# Recognition of a BrnT family toxin by a minibinder

An exposed β-sheet with a helix beside it poses a mixed chemical problem. A partner meets greasy side chains that could be covered, backbone groups that could be paired, and charged residues that give up their water reluctantly. The target here, a bacterial BrnT family toxin, presented such a surface to a 71-residue minibinder.

Target sequence: MKFEWDENKAQSNLEKHKISFELAKELFKEPTVLSFQDNRFEYGEIREVAIGELYGVCLYVVFTLRGNIIRIISARKASVKERKAYYEYFKRTANRNSEENEGRGN

Starting binder sequence: EEDEDEFGGPLVIPLSMEVEQRRAIYALEAAANAGSDEAFAILEEIFRTEHPLFLDSFREWRRRVRRRLAQ

Co-folded model of the target and the binder:
Amino acid sequence: MKFEWDENKAQSNLEKHKISFELAKELFKEPTVLSFQDNRFEYGEIREVAIGELYGVCLYVVFTLRGNIIRIISARKASVKERKAYYEYFKRTANRNSEENEGRGN
Amino acid sequence: EEDEDEFGGPLVIPLSMEVEQRRAIYALEAAANAGSDEAFAILEEIFRTEHPLFLDSFREWRRRVRRRLAQ
Repeated sequence: MKFEWDENKAQSNLEKHKISFELAKELFKEPTVLSFQDNRFEYGEIREVAIGELYGVCLYVVFTLRGNIIRIISARKASVKERKAYYEYFKRTANRNSEENEGRGN
Repeated sequence: EEDEDEFGGPLVIPLSMEVEQRRAIYALEAAANAGSDEAFAILEEIFRTEHPLFLDSFREWRRRVRRRLAQ
């Protein structure tokens, strides 16, 4: 799995959001990450969002695929609403598979 | 205002799904948004059989799209 990005964008993203693209690329190794299509720009290529938890932080990463290369466009912490929605998906998953989690409450 | 609350806009899928499957689902999403009943049926079968944990989310998304198409 190969990654690319614009270095100036990576630097401005780090200054603005305090999330490095090096950290963001680690998210793509996590099996629990969700994705959806980003509809802000329709240039004839699919732009996606990856949302998931890494090191106790919920990340929101905008990317596109160019062949087998993942191009990272931006990365930030998920908003409160986005994080809530992400955990609701996990809550449904935990309820279906959660015999090991029932004894501890939710 | 480009993001929806609770992922209220686009269909959400696991990133671990193969790229070709994600592309197929996004194409079916576009067809469903345009009113294709066949696309809704294919999507439901995919979620029901291969990704059952996402079936309820799919059905909620489908309800929203159908309401918009009925306007």

All structures and outcomes came from computational assessment of the interface, and none from experiment.

In the starting model, a long binder loop ran along the target strand spanning Val33 to Gln37. The binder's first helix brought Arg22 and Tyr26 to target Glu48, while its third helix met target Tyr89, Arg92 and Arg96. Each variant carried two substitutions in the binder and was compared with its parent, the best design so far.

## The strand-pairing loop and its surroundings

With valine in place of Ser16 and glutamate in place of Asp56, the binder was predicted to bind worse than the starting design. Either residue at position 16 only grazed the target near Pro31, and the longer acid at 56 kept the salt bridge to target Arg96. Elsewhere, binder Phe7 lost contact with target Tyr86, while binder Arg22 gained a hydrogen bond to target Ser35. These small changes did not clearly explain the decline.

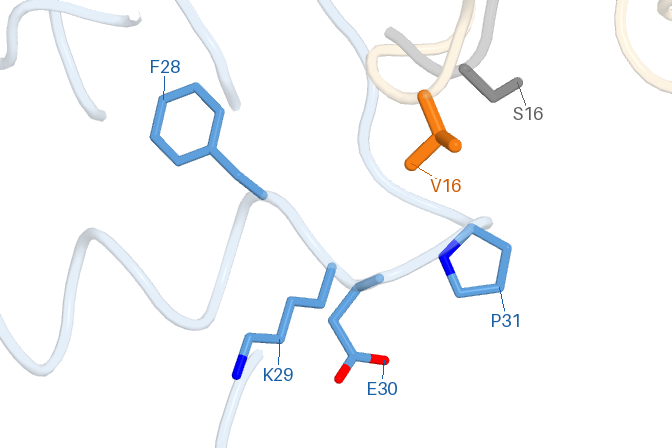
Valine (orange) in place of Ser16 (gray), with target Phe28, Lys29, Glu30 and Pro31 in blue. Only one of the repeated predictions is pictured each time, with dashes for its possible hydrogen bonds; the description keeps to bonds found in a majority of the models.

A variant with tryptophan in place of Asp5 and threonine in place of Tyr26 underperformed severely in silico. Binder Asp5 had no lasting contact, but Tyr26 had hydrogen-bonded to target Ser35 and Glu48 and lain against target Phe36 and Gln37. The variant could not be placed reliably. Threonine was probably too short to span those partners, although the tryptophan may have contributed.

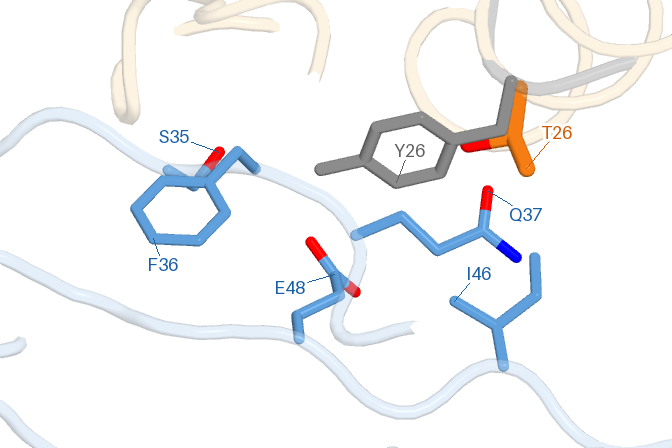
Threonine in place of Tyr26, overlaid on the parent's pose near target Ser35, Phe36, Gln37 and Glu48.

Histidine in place of Ile13, with phenylalanine in place of Ser16, gave far lower predicted affinity. Ile13 had paired its backbone with target Ser35, and Ser16 had skimmed target Pro31 and Val33. No dependable model of the new complex emerged, so the idea that two rings disturbed the loop's fit remained conjecture.

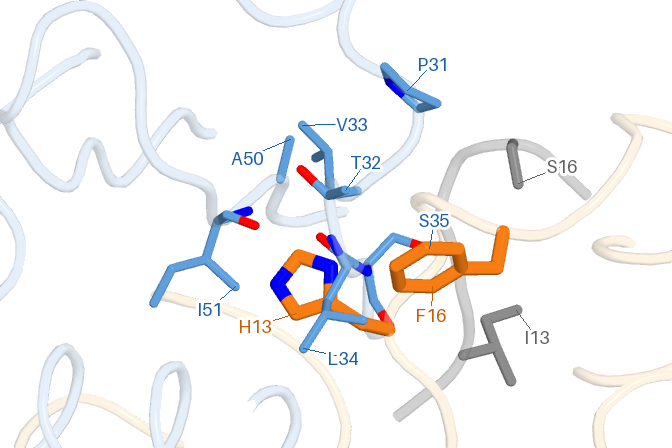
Histidine in place of Ile13 and phenylalanine in place of Ser16, overlaid on the parent's pose along target Pro31 to Ser35.

Asparagine in place of Glu2 and glutamine in place of Ile13 weakened predicted binding. Position 2 had no steady partner before or after. Gln13 preserved the backbone pairing with target Ser35 and even added a hydrogen bond to it, so the contacts left the loss unexplained. Possibly the β-branched isoleucine had better supported an extended backbone.

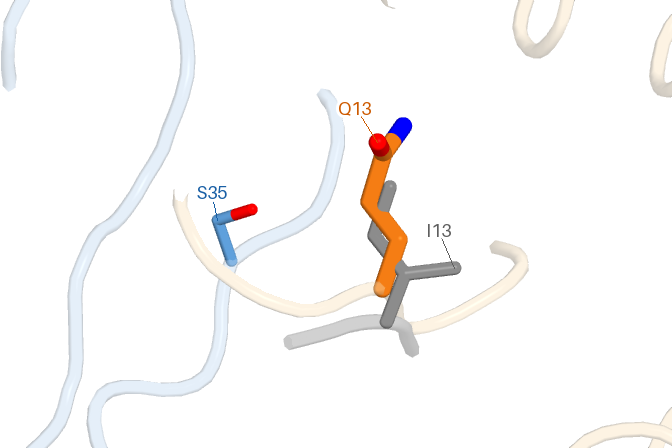
Glutamine in place of Ile13, beside target Ser35.

The variant with glycine in place of Leu15 and arginine in place of Glu60 outperformed the starting design in silico by a wide margin and became the best design so far. Glycine gave up the leucine's side-chain contacts with target Phe28, Val33, Ser35 and Phe63 but retained the backbone hydrogen bond to Val33. In the third helix, Glu60 had lacked a steady partner, whereas Arg60 lay against target Arg92. Despite their like charges, arginines can stack through their flat guanidinium groups.

The binder also shifted, bringing its Ile13, Glu18 and Val19 against target Ser35, Met1 and Asn68, respectively, and drawing its Tyr26 off target Phe36. A flexible glycine may have allowed this reseating, but neither substitution was tested alone.

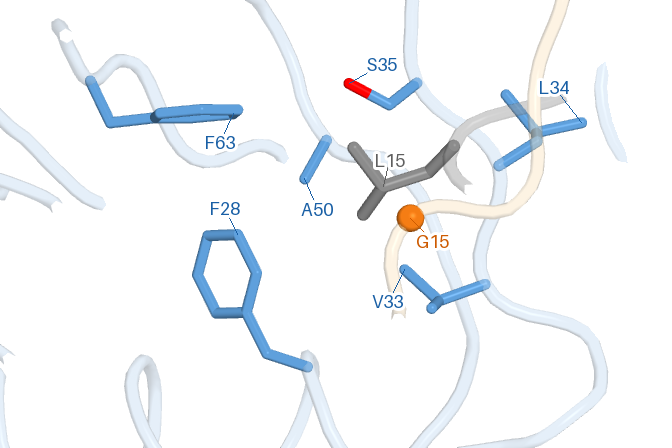
Glycine in place of Leu15, with target Phe28, Val33, Ser35 and Phe63.

## The face of the sheet and the flanking helix

Predicted binding was much weaker than for this new parent with lysine in place of Arg23 and valine in place of Leu55. From the first helix, Arg23 had rested on target Leu65 and hydrogen-bonded to the backbone of target Gly67. Lysine kept neither contact, and the binder moved, losing contacts with target Ser35, Tyr89 and Phe90. Position 55 engaged the target in neither form, which suggested that the reach and hydrogen bonding of arginine mattered beyond its charge.

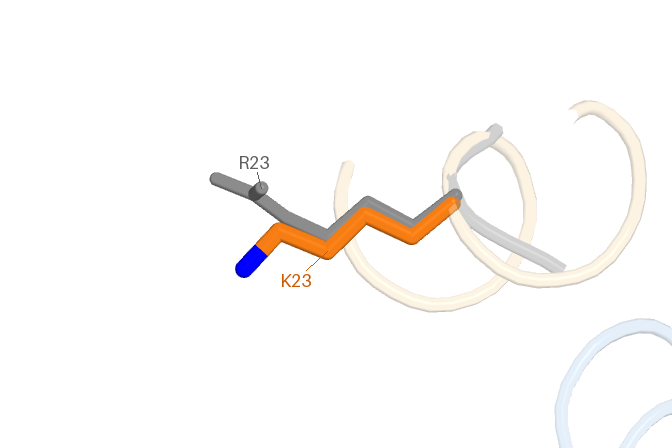
Lysine in place of Arg23, with the parent binder overlaid on the variant's pose.

Aspartate in place of Glu6, together with proline in place of Asp56, lowered predicted affinity sharply. Loop residue Glu6 had lain along target Ala85, Glu88 and Tyr89 and formed a salt bridge with target Arg92, while Asp56 had only brushed the target. The variant's position was uncertain. The shorter acid might have fallen out of reach, but proline, which lacks a backbone hydrogen-bond donor, could well have disrupted the third helix.

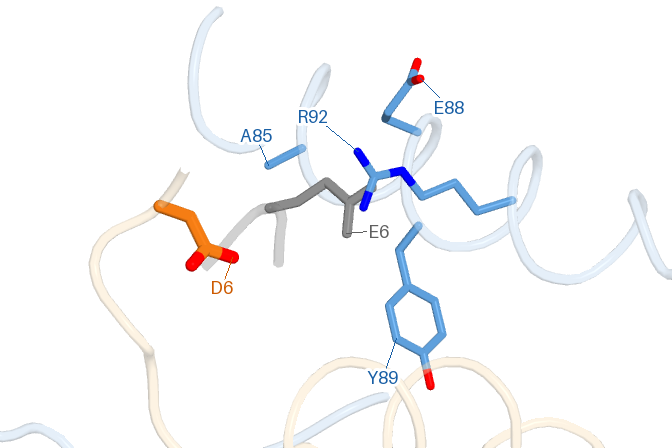
Aspartate in place of Glu6, overlaid on the parent's pose near target Ala85, Glu88, Tyr89 and Arg92.

A binder carrying arginine in place of Val19 and serine in place of Asp56 was predicted to bind far worse. Val19, in the first helix, had nestled among target Leu65, Asn68 and Ile70. No trustworthy pose was obtained, but a long, charged side chain seemed ill suited to that largely nonpolar niche. Serine may also have loosened the third helix.

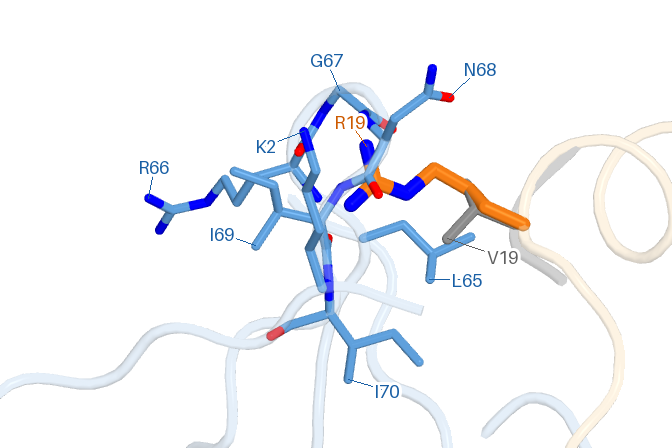
Arginine in place of Val19, overlaid on the parent's pose near target Leu65, Asn68 and Ile70.

With isoleucine in place of Phe7 and threonine in place of Tyr26, the design greatly underperformed in silico. The Phe7 ring had reached from the binder's loop to target Leu34, Phe36 and Ile51 on the sheet and Ala85, Tyr86 and Tyr89 on the helix. Tyr26 had engaged target Gln37 and Glu48. Without the two rings, the model found no convincing arrangement, plausibly because shorter, branched side chains could not cover these surfaces. Their separate costs remained unknown.

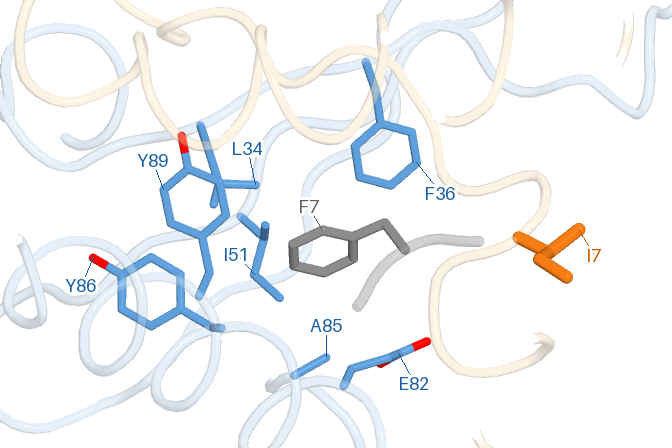
Isoleucine in place of Phe7, overlaid on the parent's pose among target Leu34, Phe36, Ile51, Ala85 and Tyr89.

Glutamine in place of Asp5 and leucine in place of Val19 gave lower predicted affinity. Position 5 lost a faint contact with target Tyr89. Leu19 kept target Asn68 and Ile70 but exchanged target Leu65 for Met1 and Ile69. Binder Glu6, Glu18 and Arg22 meanwhile parted from target Ala85, Met1 and Phe63, respectively. Even a modestly larger hydrocarbon at position 19 appeared to unsettle its neighbours.

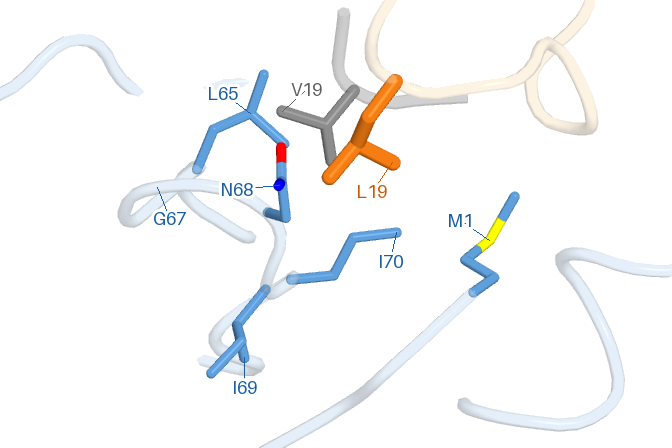
Leucine in place of Val19, with target Met1, Leu65, Asn68, Ile69 and Ile70.

Predicted affinity was essentially unchanged by arginine in place of Asp56 and tryptophan in place of Ser57, and the pair was not carried forward. Arg56 contacted target Tyr89 and formed a hydrogen bond with it involving the backbone, but approached the like charge of target Arg92. Trp57 kept the serine's contact with that tyrosine and also reached target Leu34. These gains may have been offset, since binder Glu6 lost target Tyr89 and Arg92, and binder Leu53 lost target Phe90.

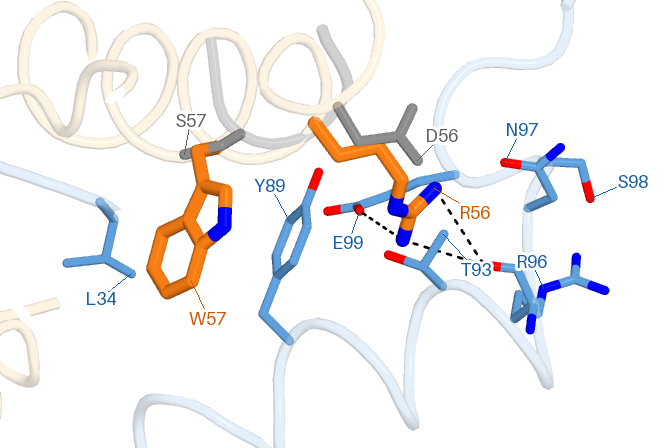
Arginine in place of Asp56 and tryptophan in place of Ser57, near target Leu34, Tyr89, Thr93 and Arg96.

Tryptophan in place of Arg22 and phenylalanine in place of Tyr26 made predicted binding far weaker. Trp22 retained the arginine's contacts with target Ser35, Phe63 and Leu65 and added Phe28 and Ile70, while Phe26 lay against target Phe36, Gln37, Glu48 and Leu65. However, target Glu48 lost both its salt bridge from Arg22 and its hydrogen bond from Tyr26. Covering a carboxylate without supplying polar partners is costly, and that probably outweighed the broader packing and the hydrogen bonds gained elsewhere.

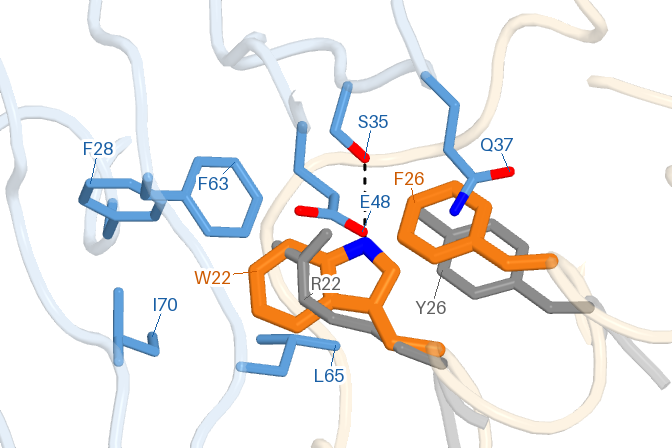
Tryptophan in place of Arg22 and phenylalanine in place of Tyr26, with target Phe28, Ser35, Gln37, Glu48, Phe63 and Leu65.

A variant with glutamate in place of Val19 and glutamine in place of Asp56 was predicted to bind much worse. Its placement was too uncertain to read new contacts. Because Asp56 had been peripheral, the likelier cause was a charge beside target Leu65 and Ile70, where the arginine variant had also fared badly.

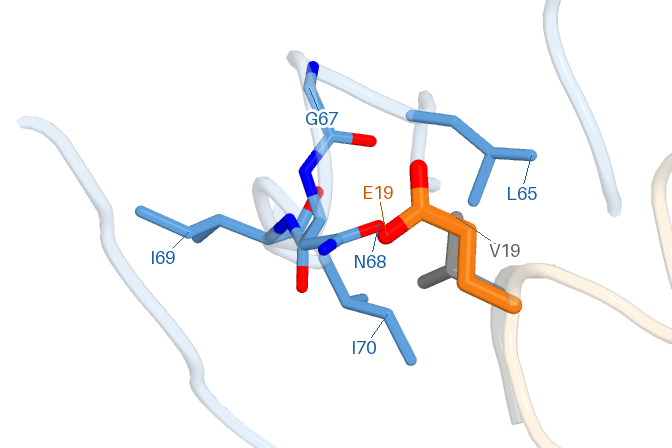
Glutamate in place of Val19, overlaid on the parent's pose near target Leu65, Asn68 and Ile70.

## Around target Tyr89 and Arg92

Lysine in place of Glu6 and valine in place of Ile13 left predicted binding about level, and neither was retained. Lys6 touched only target Ala85, forfeiting the salt bridge to target Arg92, while binder Ser57 gained a hydrogen bond to target Tyr89. Val13 reproduced the isoleucine's pairing and packing with target Ser35. The salt bridge thus seemed dispensable, and the result fitted a preference for β-branching at position 13.

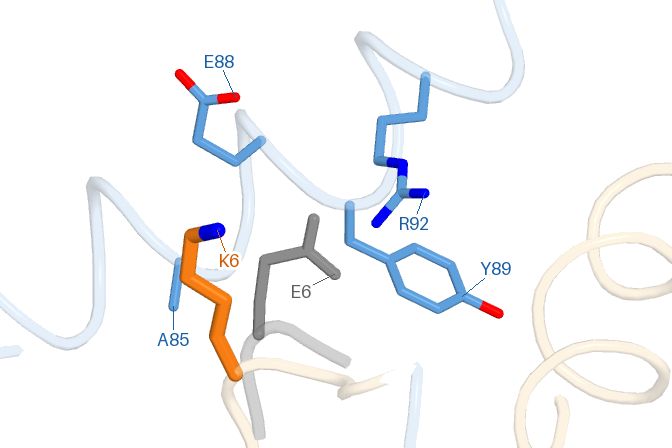
Lysine in place of Glu6, with target Ala85, Glu88, Tyr89 and Arg92.

With proline in place of Glu20 and glutamine in place of Phe54, predicted affinity fell steeply. Glu20 had scarcely reached target Asn68, whereas Phe54 had covered target Leu34 and Tyr89 from the third helix. The complex could not be modelled with confidence. Either a polar amide on that hydrophobic patch or a proline in the first helix could have been responsible.

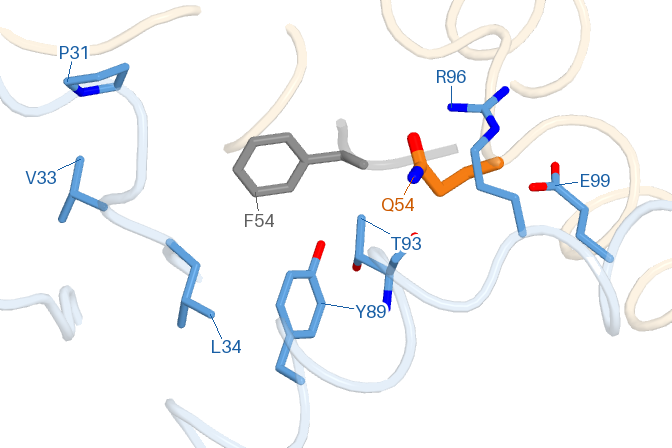
Glutamine in place of Phe54, overlaid on the parent's pose near target Leu34 and Tyr89.

Alanine in place of Leu11, with glutamate in place of Arg60, produced a variant that underperformed heavily in silico. Position 11 stayed in marginal contact with target Ser35 and Phe36. The restored Glu60 left target Arg92 for a salt bridge with target Arg96, and the binder shifted. Its Glu6 and Phe7 both lost target Tyr89, and Glu6 lost its salt bridge. Since Gly15 was still present, Arg60 may have contributed to the earlier gain, although the alanine prevented a firm assignment.

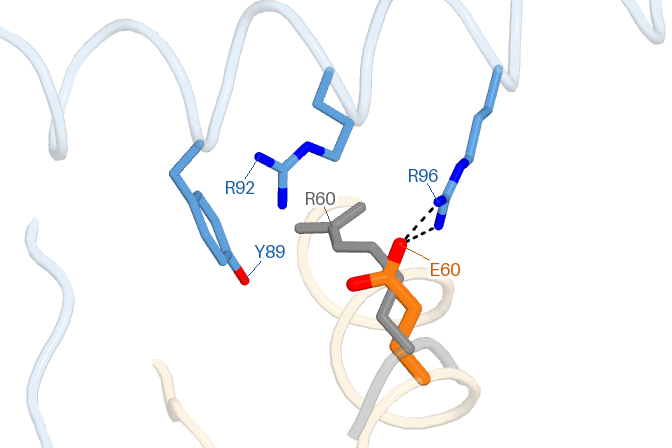
Glutamate in place of Arg60, with target Tyr89, Arg92 and Arg96.

Asparagine in place of Glu1 and leucine in place of Met17 strengthened predicted binding, and both were kept. A backbone hydrogen bond between position 1 and target Arg92 faded to a slight contact, position 17 remained at the fringe of target Met1, and binder Leu53 lost target Phe90. These changes did not account for the improvement.

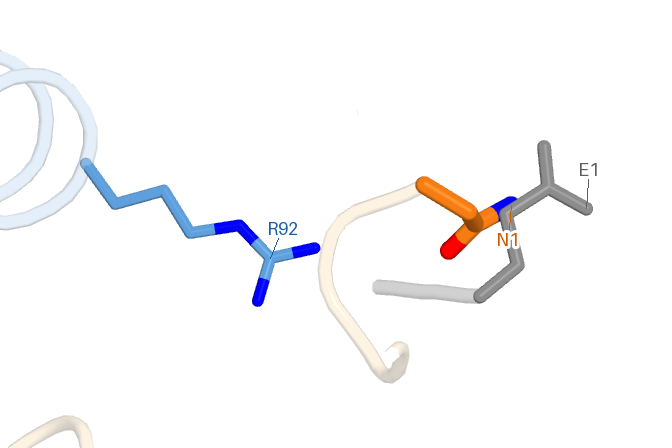
Asparagine in place of Glu1, beside target Arg92.

## The interface as a whole

That variant was the best overall. It combined Asn1, Gly15, Leu17 and Arg60, had a confidently modelled interface, and was predicted to bind far better than the starting design.

Final binder sequence: NEDEDEFGGPLVIPGSLEVEQRRAIYALEAAANAGSDEAFAILEEIFRTEHPLFLDSFRRWRRRVRRRLAQ

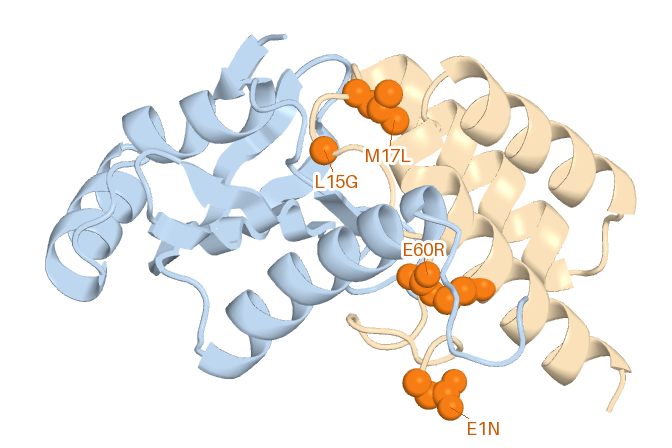
The final complex, with the target pale blue, the binder pale orange and the side chains that differ from the start as orange spheres.

The predictions favored a binder loop that paired its backbone with target Val33 and Ser35, with a β-branched residue at position 13. Glycine at 15 was favored in combination with arginine at 60, which lay against target Arg92. Aromatic rings at binder positions 7 and 54 covered the patch around target Leu34 and Tyr89. In the first helix, the preferred set was a compact valine at 19, an arginine at 23 reaching the backbone of target Gly67, and arginine at 22 with tyrosine at 26 as polar partners for target Glu48.

Because the substitutions came in pairs, these preferences were inferences. Binder positions 6, 56 and 57 tolerated some change, but the predictions disfavored variants with charge or extra bulk at 19, proline in a helix, or no ring at 7, 26 or 54. They also disfavored extra hydrophobic packing that left target Glu48 without its polar partners.